Designing a minibinder for a TetR family regulator

The target is a protein from Erwiniaceae that contains the C-terminal domain of a TetR family transcriptional regulator, and the sequence used here may be just one domain of it. The binding site is mostly helical, with a largely hydrophobic surface bordered by charged side chains.

Target sequence: MCRFAPARQYHFRCPALSTLAARLAPLLWARQWVEIMAESARNPALQQTFIASDIAMRQGIAEIIAQGIVAGEFRHDINTDGMTIMLFALVDGLTGRKAINKDFSVEPDLPAFRDTLRRLLC

The starting design is a 93-residue minibinder: SVTEKVRTERFLSADGKKTITVKIDIERYPDGDVDVFIFVYVDGRIVAVAFIPVDNPDLFDKIYNGEALRIRRVGNTLEITVGDKTVVIPLPQ

On the target, the site runs from Ala22, Arg23 and Pro26, past Trp29, Trp33 and Ile36, to Leu46, Thr49, Phe50, Ser53 and Met57. The binder meets it mainly with strands 2, 3 and 4. Every structure and binding effect described here is computed, and none is measured. Each round makes one mutation in the incumbent, the best design so far, and is judged against it.

1. Q: Ile63 to Thr: keep or toss, binding-wise? A: Either, as predicted binding is about the same. This position in the binder's helix has no steady target contact with either side chain. Elsewhere, binder Ile46 gains contact with target Glu35, while binder Val2 loses target Ala22. The starting design remains the incumbent.

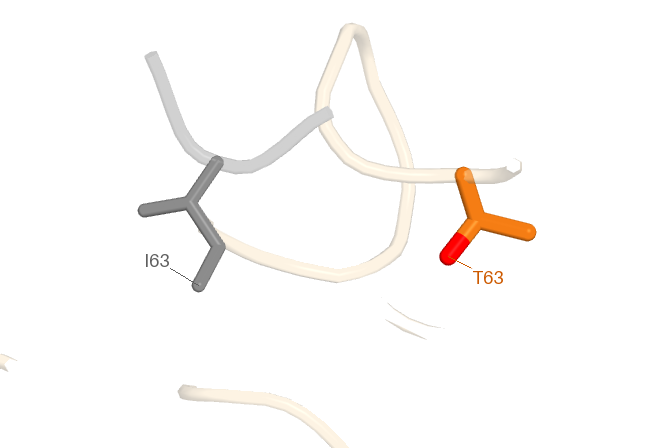
Ile63 to Thr, with the old side chain in gray and the new in orange; target residues, blue in these close-ups, are too distant to appear. The close-ups each come from a single predicted structure, whose polar contacts are dashed; only those that persist from model to model count as bonds in the text.

2. Q: If the binder carried Phe51 to Glu, would its binding to the target get stronger? A: No, it is predicted to weaken greatly. On strand 4, Phe51 lies against target Ser53, Ala56 and Met57, and its backbone hydrogen-bonds to Ser53. The Glu variant cannot be placed on the target reliably, so its contacts are unknown. A likely cause is the cost of burying a negative charge on a mostly nonpolar patch. Phe51 stays.

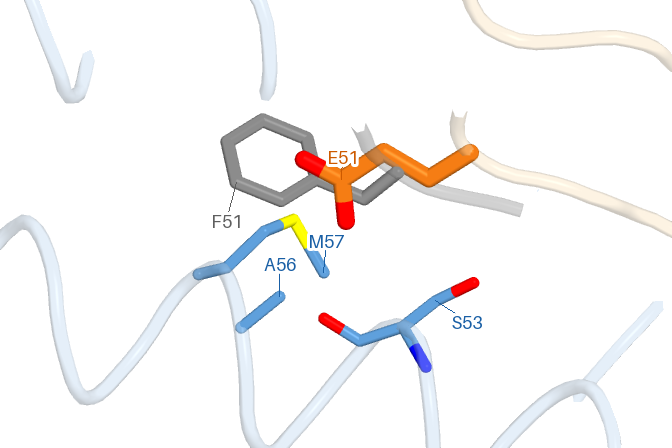
Phe51 to Glu, with target Ser53, Ala56 and Met57.

3. Q: Is Val47 to Asn favourable or unfavourable for binding? A: Neither; it looks neutral in the model. Although it sits on strand 4, Val47 only grazes target Ala45 and Leu46, and Asn only grazes Leu46. There seems to be little packing for a polar side chain to spoil. The incumbent is unchanged.

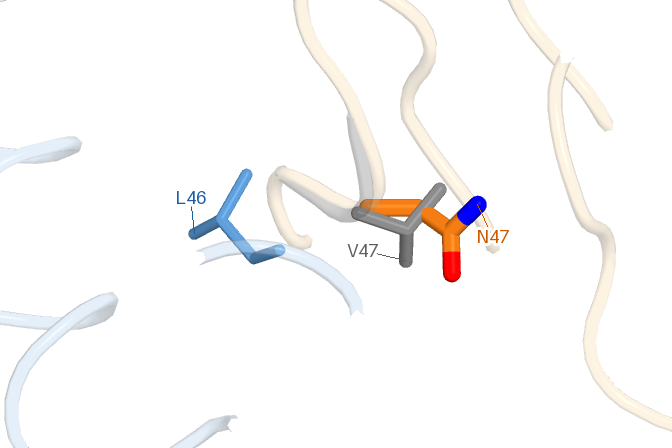
Val47 to Asn, with target Leu46.

4. Q: Tyr29 to Lys: keep or toss? A: Toss; predicted binding worsens. Tyr29, on strand 2, rests against target Ala22 and Arg23. Lys touches Arg23 and Pro26, but brings its positive charge close to that of Arg23. Binder Pro30 picks up Ala22, while binder Val2 loses it and binder Phe39 loses target Trp33. Charge repulsion and the missing ring probably both contribute.

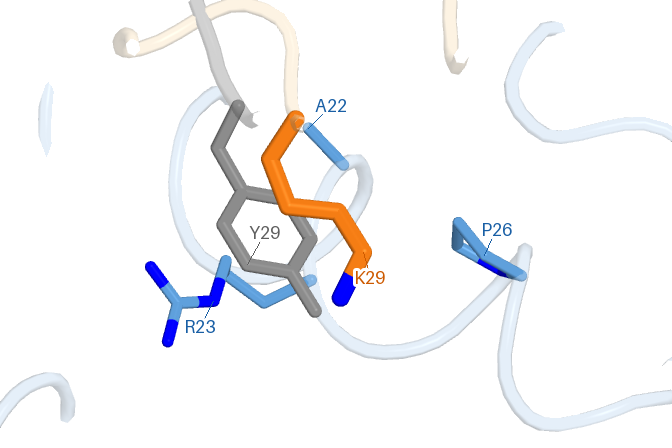
Tyr29 to Lys, with target Ala22, Arg23 and Pro26.

5. Q: With Val6 to Lys, would the binder hold the target more strongly? A: Yes, binding is predicted to get stronger. Neither side chain at this strand 1 position makes steady contact with the target, so direct contacts do not explain the gain. Other binder residues do add packing: Tyr29 with target Pro26, Pro30 with target Ala22, and Ile46 with target Glu35. The effect may be indirect, through a small shift in how the binder sits. The Lys6 design becomes the incumbent.

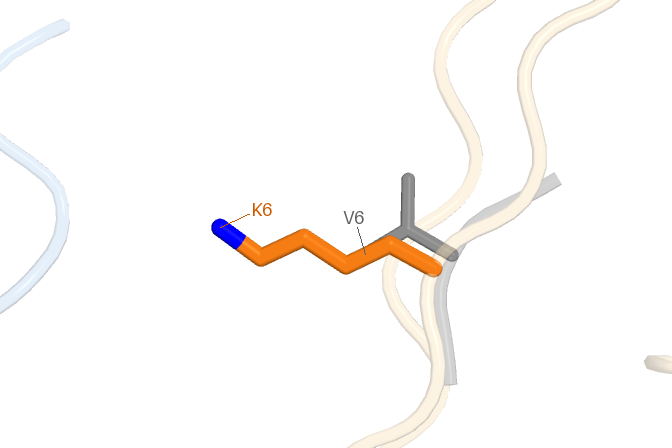
Val6 to Lys, with no target residue near enough to draw.

6. Q: Does Phe51 to Leu count as favourable or unfavourable for binding? A: Unfavourable, by the prediction. Leu keeps the backbone hydrogen bond to target Ser53 and still touches Ser53, Ala56 and Met57, so the contact partners alone do not account for the drop. Perhaps the broad, flat ring covers this patch better than a smaller, branched side chain. Taken with the Glu result, this suggests that size and shape matter as well as hydrophobicity. Phe51 is retained.

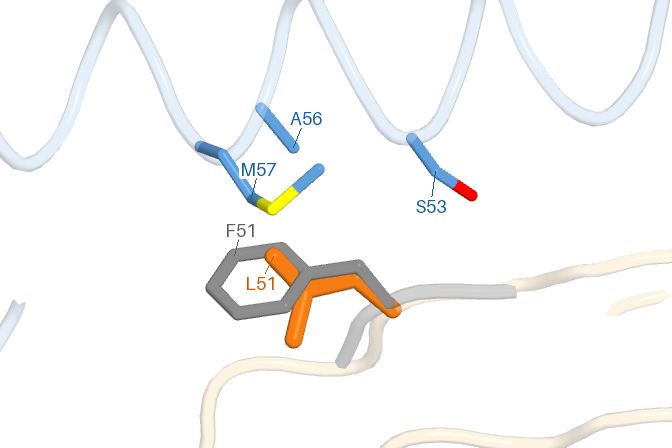
Phe51 to Leu, with target Ser53, Ala56 and Met57.

7. Q: Ile46 to Tyr: keep or toss, as far as binding goes? A: Toss; modelled binding worsens sharply. The binder's Ile46, on strand 4, nestles among target Glu35, Ile36, Glu39 and Leu46. Tyr holds on to only Glu35 and Ile36. Further along the strand, binder Val49 loses both its packing and its backbone hydrogen bond with target Thr49. The ring probably fits this space poorly and disturbs the seating of the strand.

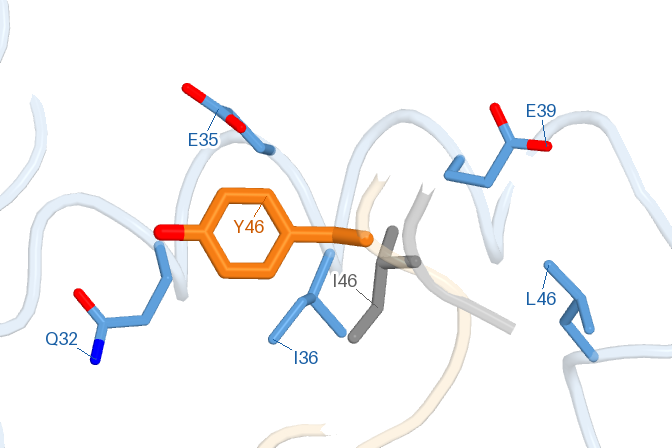
Ile46 to Tyr, with target Gln32, Glu35, Ile36, Glu39 and Leu46.

8. Q: If the binder carried Tyr29 to Arg, would it bind more tightly? A: No, binding is expected to weaken instead. The incumbent's Tyr29 touches target Ala22, Arg23 and Pro26, whereas Arg keeps only Arg23, a like charge. Binder Asp31 and Asp33 lose their salt bridges to Arg23, though binder Asp35 forms a new one, and binder Val2 loses Ala22. As with Lys, a positive side chain seems a poor replacement for the ring beside the target's arginine. Tyr29 stays.

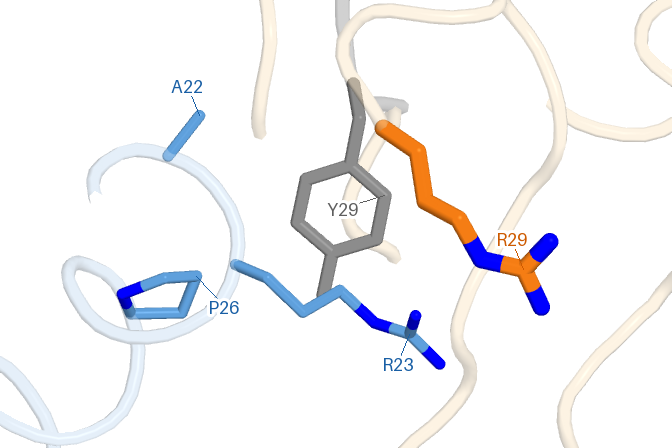
Tyr29 to Arg, with target Ala22, Arg23 and Pro26.

9. Q: Is Asp25 to Thr favourable or unfavourable for binding? A: Neither; the computed effect looks neutral. In the incumbent, Asp25 on strand 2 merely brushes target Gln32, and Thr has no lasting target contact. That faint touch and the negative charge both appear dispensable. The mutation is not carried forward.

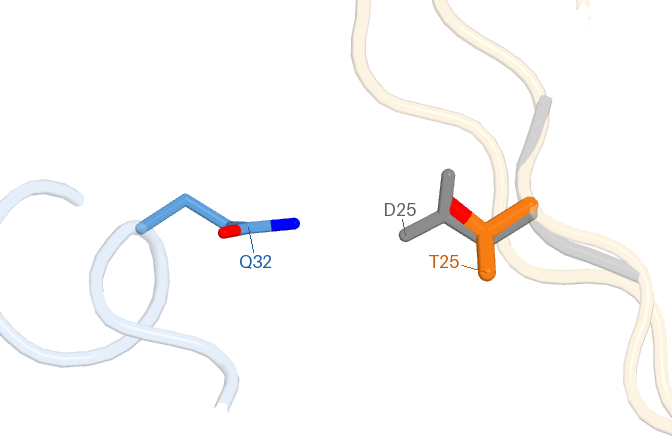
Asp25 to Thr, with target Gln32.

10. Q: Val49 to Ala: keep or toss? A: Toss; binding is predicted to worsen. Val49, on strand 4, fits against target Trp33, Ile36, Thr49 and Phe50, and its backbone hydrogen-bonds to Thr49 and Ser53. Ala retains only the Ile36 contact. The losses spread, as binder Phe37, Ile46 and Ala48 part from target Met57, Leu46 and Thr49, respectively. A lone methyl group is probably too small to fill this hydrophobic space and steady the strand.

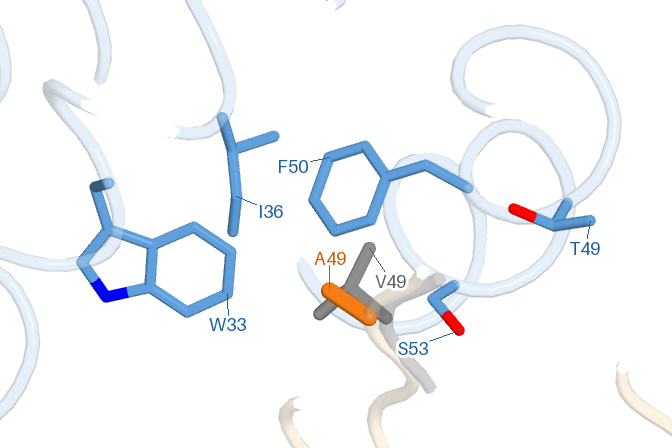
Val49 to Ala, with target Trp33, Ile36, Thr49, Phe50 and Ser53.

11. Q: Would Val49 to Tyr make binding to the target stronger? A: No, the model has it weakening greatly. Tyr touches target Trp33, Ile36 and Ser53, but gives up the packing with Thr49 and Phe50 along with the backbone hydrogen bonds. Binder Phe37 loses target Leu27, Trp33 and Met57, and a new hydrogen bond from binder Tyr41 to target Glu35 does not compensate. With Ala apparently too small and Tyr too large, the space seems closely matched to Val, which stays.

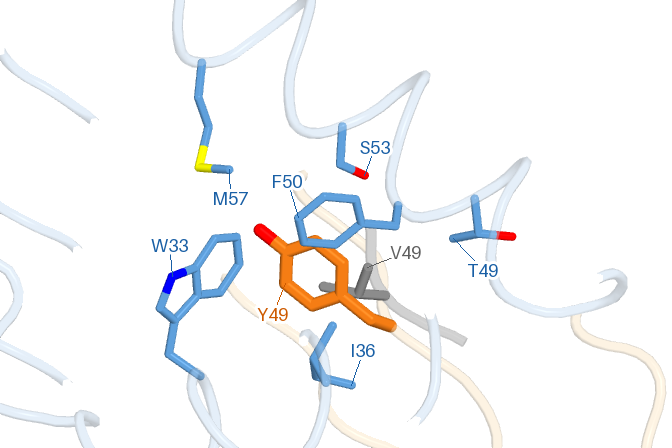
Val49 to Tyr, with target Trp33, Ile36, Thr49, Phe50, Ser53 and Met57.

12. Q: Is Asp31 to Glu favourable or unfavourable for binding? A: Neither; it is predicted to be neutral. Both acids form a salt bridge from this binder loop to target Arg23. The charge is preserved, and the loop can presumably absorb the extra length of Glu. The incumbent keeps Asp31.

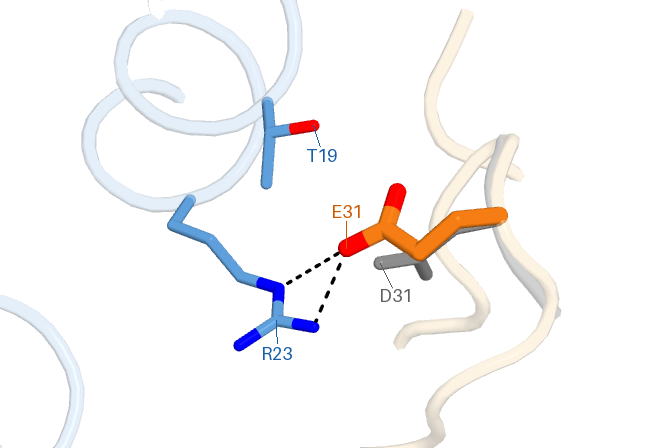
Asp31 to Glu, with target Thr19 and Arg23.

13. Q: Ile46 to His: keep or toss, binding-wise? A: Toss; computed binding is far worse. Where Ile fits among target Glu35, Ile36, Glu39 and Leu46, the His variant yields no trustworthy bound arrangement to inspect. His, like Tyr, is a flat ring with polar atoms, so the two results suggest that this spot prefers a branched aliphatic side chain, despite the nearby glutamates.

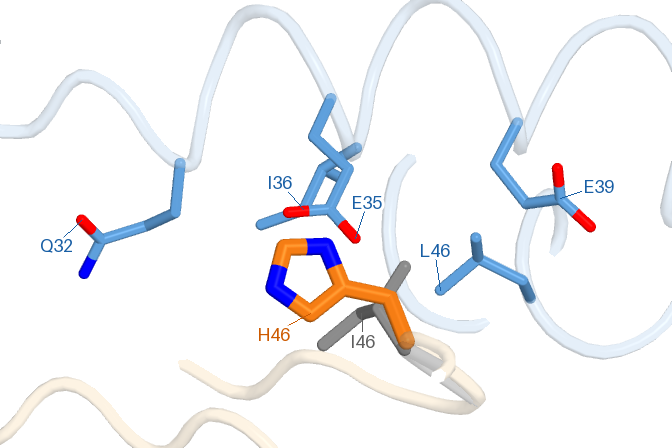
Ile46 to His, overlaid on the incumbent's pose, with target Gln32, Glu35, Ile36, Glu39 and Leu46.

14. Q: If the binder carried Glu27 to Tyr, would its binding get stronger? A: Yes, it is predicted to strengthen. In the incumbent, Glu27 on strand 2 touches only target Pro26, whereas Tyr lies against both Pro26 and Trp29. Binder Val2 and Glu4 also gain contact with Trp29, and Val2 with target Ala25, although binder Phe37 loses target Leu27. Proline and tryptophan rings are good partners for an aromatic side chain, which likely suits them better than a carboxylate does. This design, with Lys6 and Tyr27, becomes the incumbent.

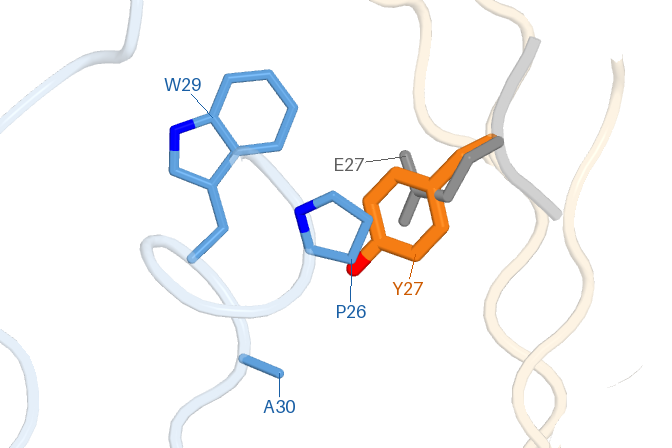
Glu27 to Tyr, with target Pro26, Trp29 and Ala30.

15. Q: Is Val88 to Ile favourable or unfavourable for binding? A: Neither; the prediction looks neutral. This is a conservative swap on strand 7, where neither side chain steadily touches the target. The incumbent keeps Val88.

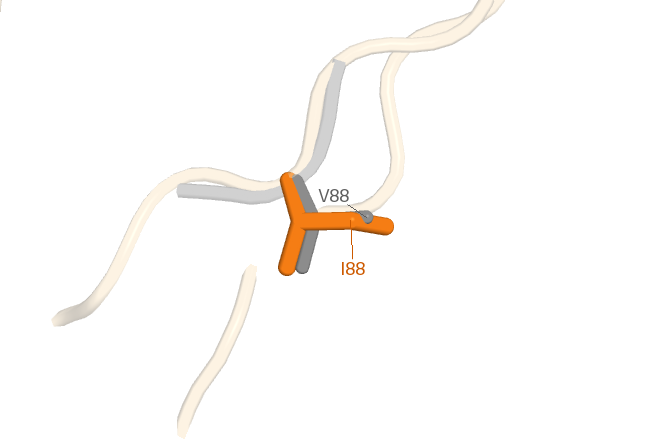
Val88 to Ile, with no target residue close enough to show.

16. Q: Thr81 to Ile: keep or toss? A: Either, since modelled binding hardly changes. On strand 6, neither Thr nor Ile has a lasting target contact, so the added hydrophobic surface presumably finds no partner there. Thr81 stays.

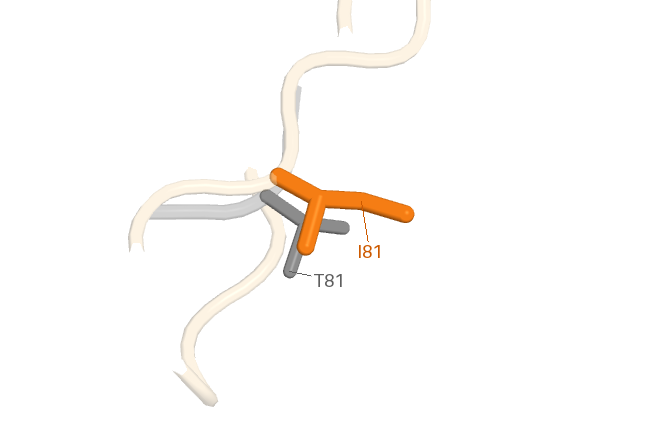
Thr81 to Ile, with no target residue in range.

17. Q: Would Tyr64 to His make the binder's grip stronger? A: No, predicted binding stays about the same. Like its neighbour at position 63, this helix residue makes no steady contact with the target before or after the mutation. The incumbent stands.

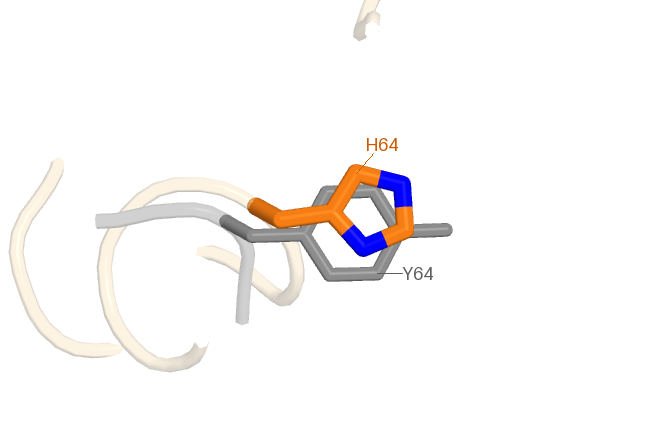
Tyr64 to His, with no target residue near enough to draw.

The best design overall comes from round 14 and carries Val6 to Lys and Glu27 to Tyr. It is predicted to bind far better than the starting design, and its interface is modelled with confidence.

Final sequence: SVTEKKRTERFLSADGKKTITVKIDIYRYPDGDVDVFIFVYVDGRIVAVAFIPVDNPDLFDKIYNGEALRIRRVGNTLEITVGDKTVVIPLPQ

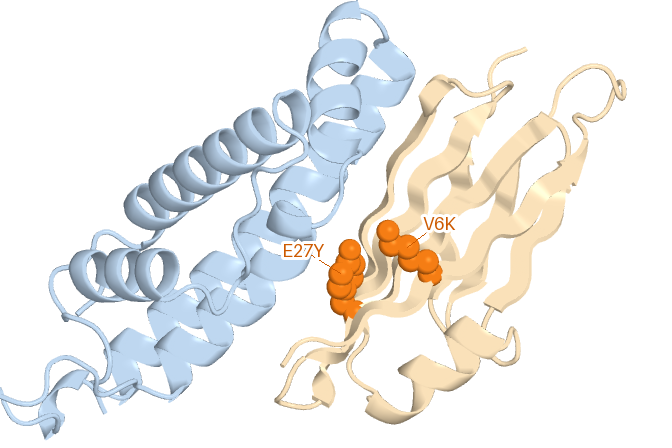
The final complex, with the target in pale blue, the binder in pale orange and the mutated side chains, Lys6 and Tyr27, as orange spheres.

What, then, does this target want? The predictions favour a closely fitted hydrophobic strand 4 on the binder: branched Ile at 46, compact Val at 49 and aromatic Phe at 51, with backbone hydrogen bonds to target Thr49 and Ser53. Beside it, binder Phe37 and Phe39 cover target Trp33 and its surroundings, though neither is tested by mutation.

On strand 2, the predictions favour Tyr at 27, against target Pro26 and Trp29, and Tyr at 29, against target Ala22, Arg23 and Pro26. Binder Asp31 and Asp33 pair with Arg23, and Glu serves about as well at 31. Lys at 6 is favoured too, with no direct contact to explain it, while the mutations tried at binder positions 25, 47, 63, 64, 81 and 88 make little difference.

The changes the predictions disfavour in the binder are a positive charge at 29, a polar ring at 46, a much smaller or larger side chain at 49, and an acid or a smaller aliphatic side chain in place of the ring at 51.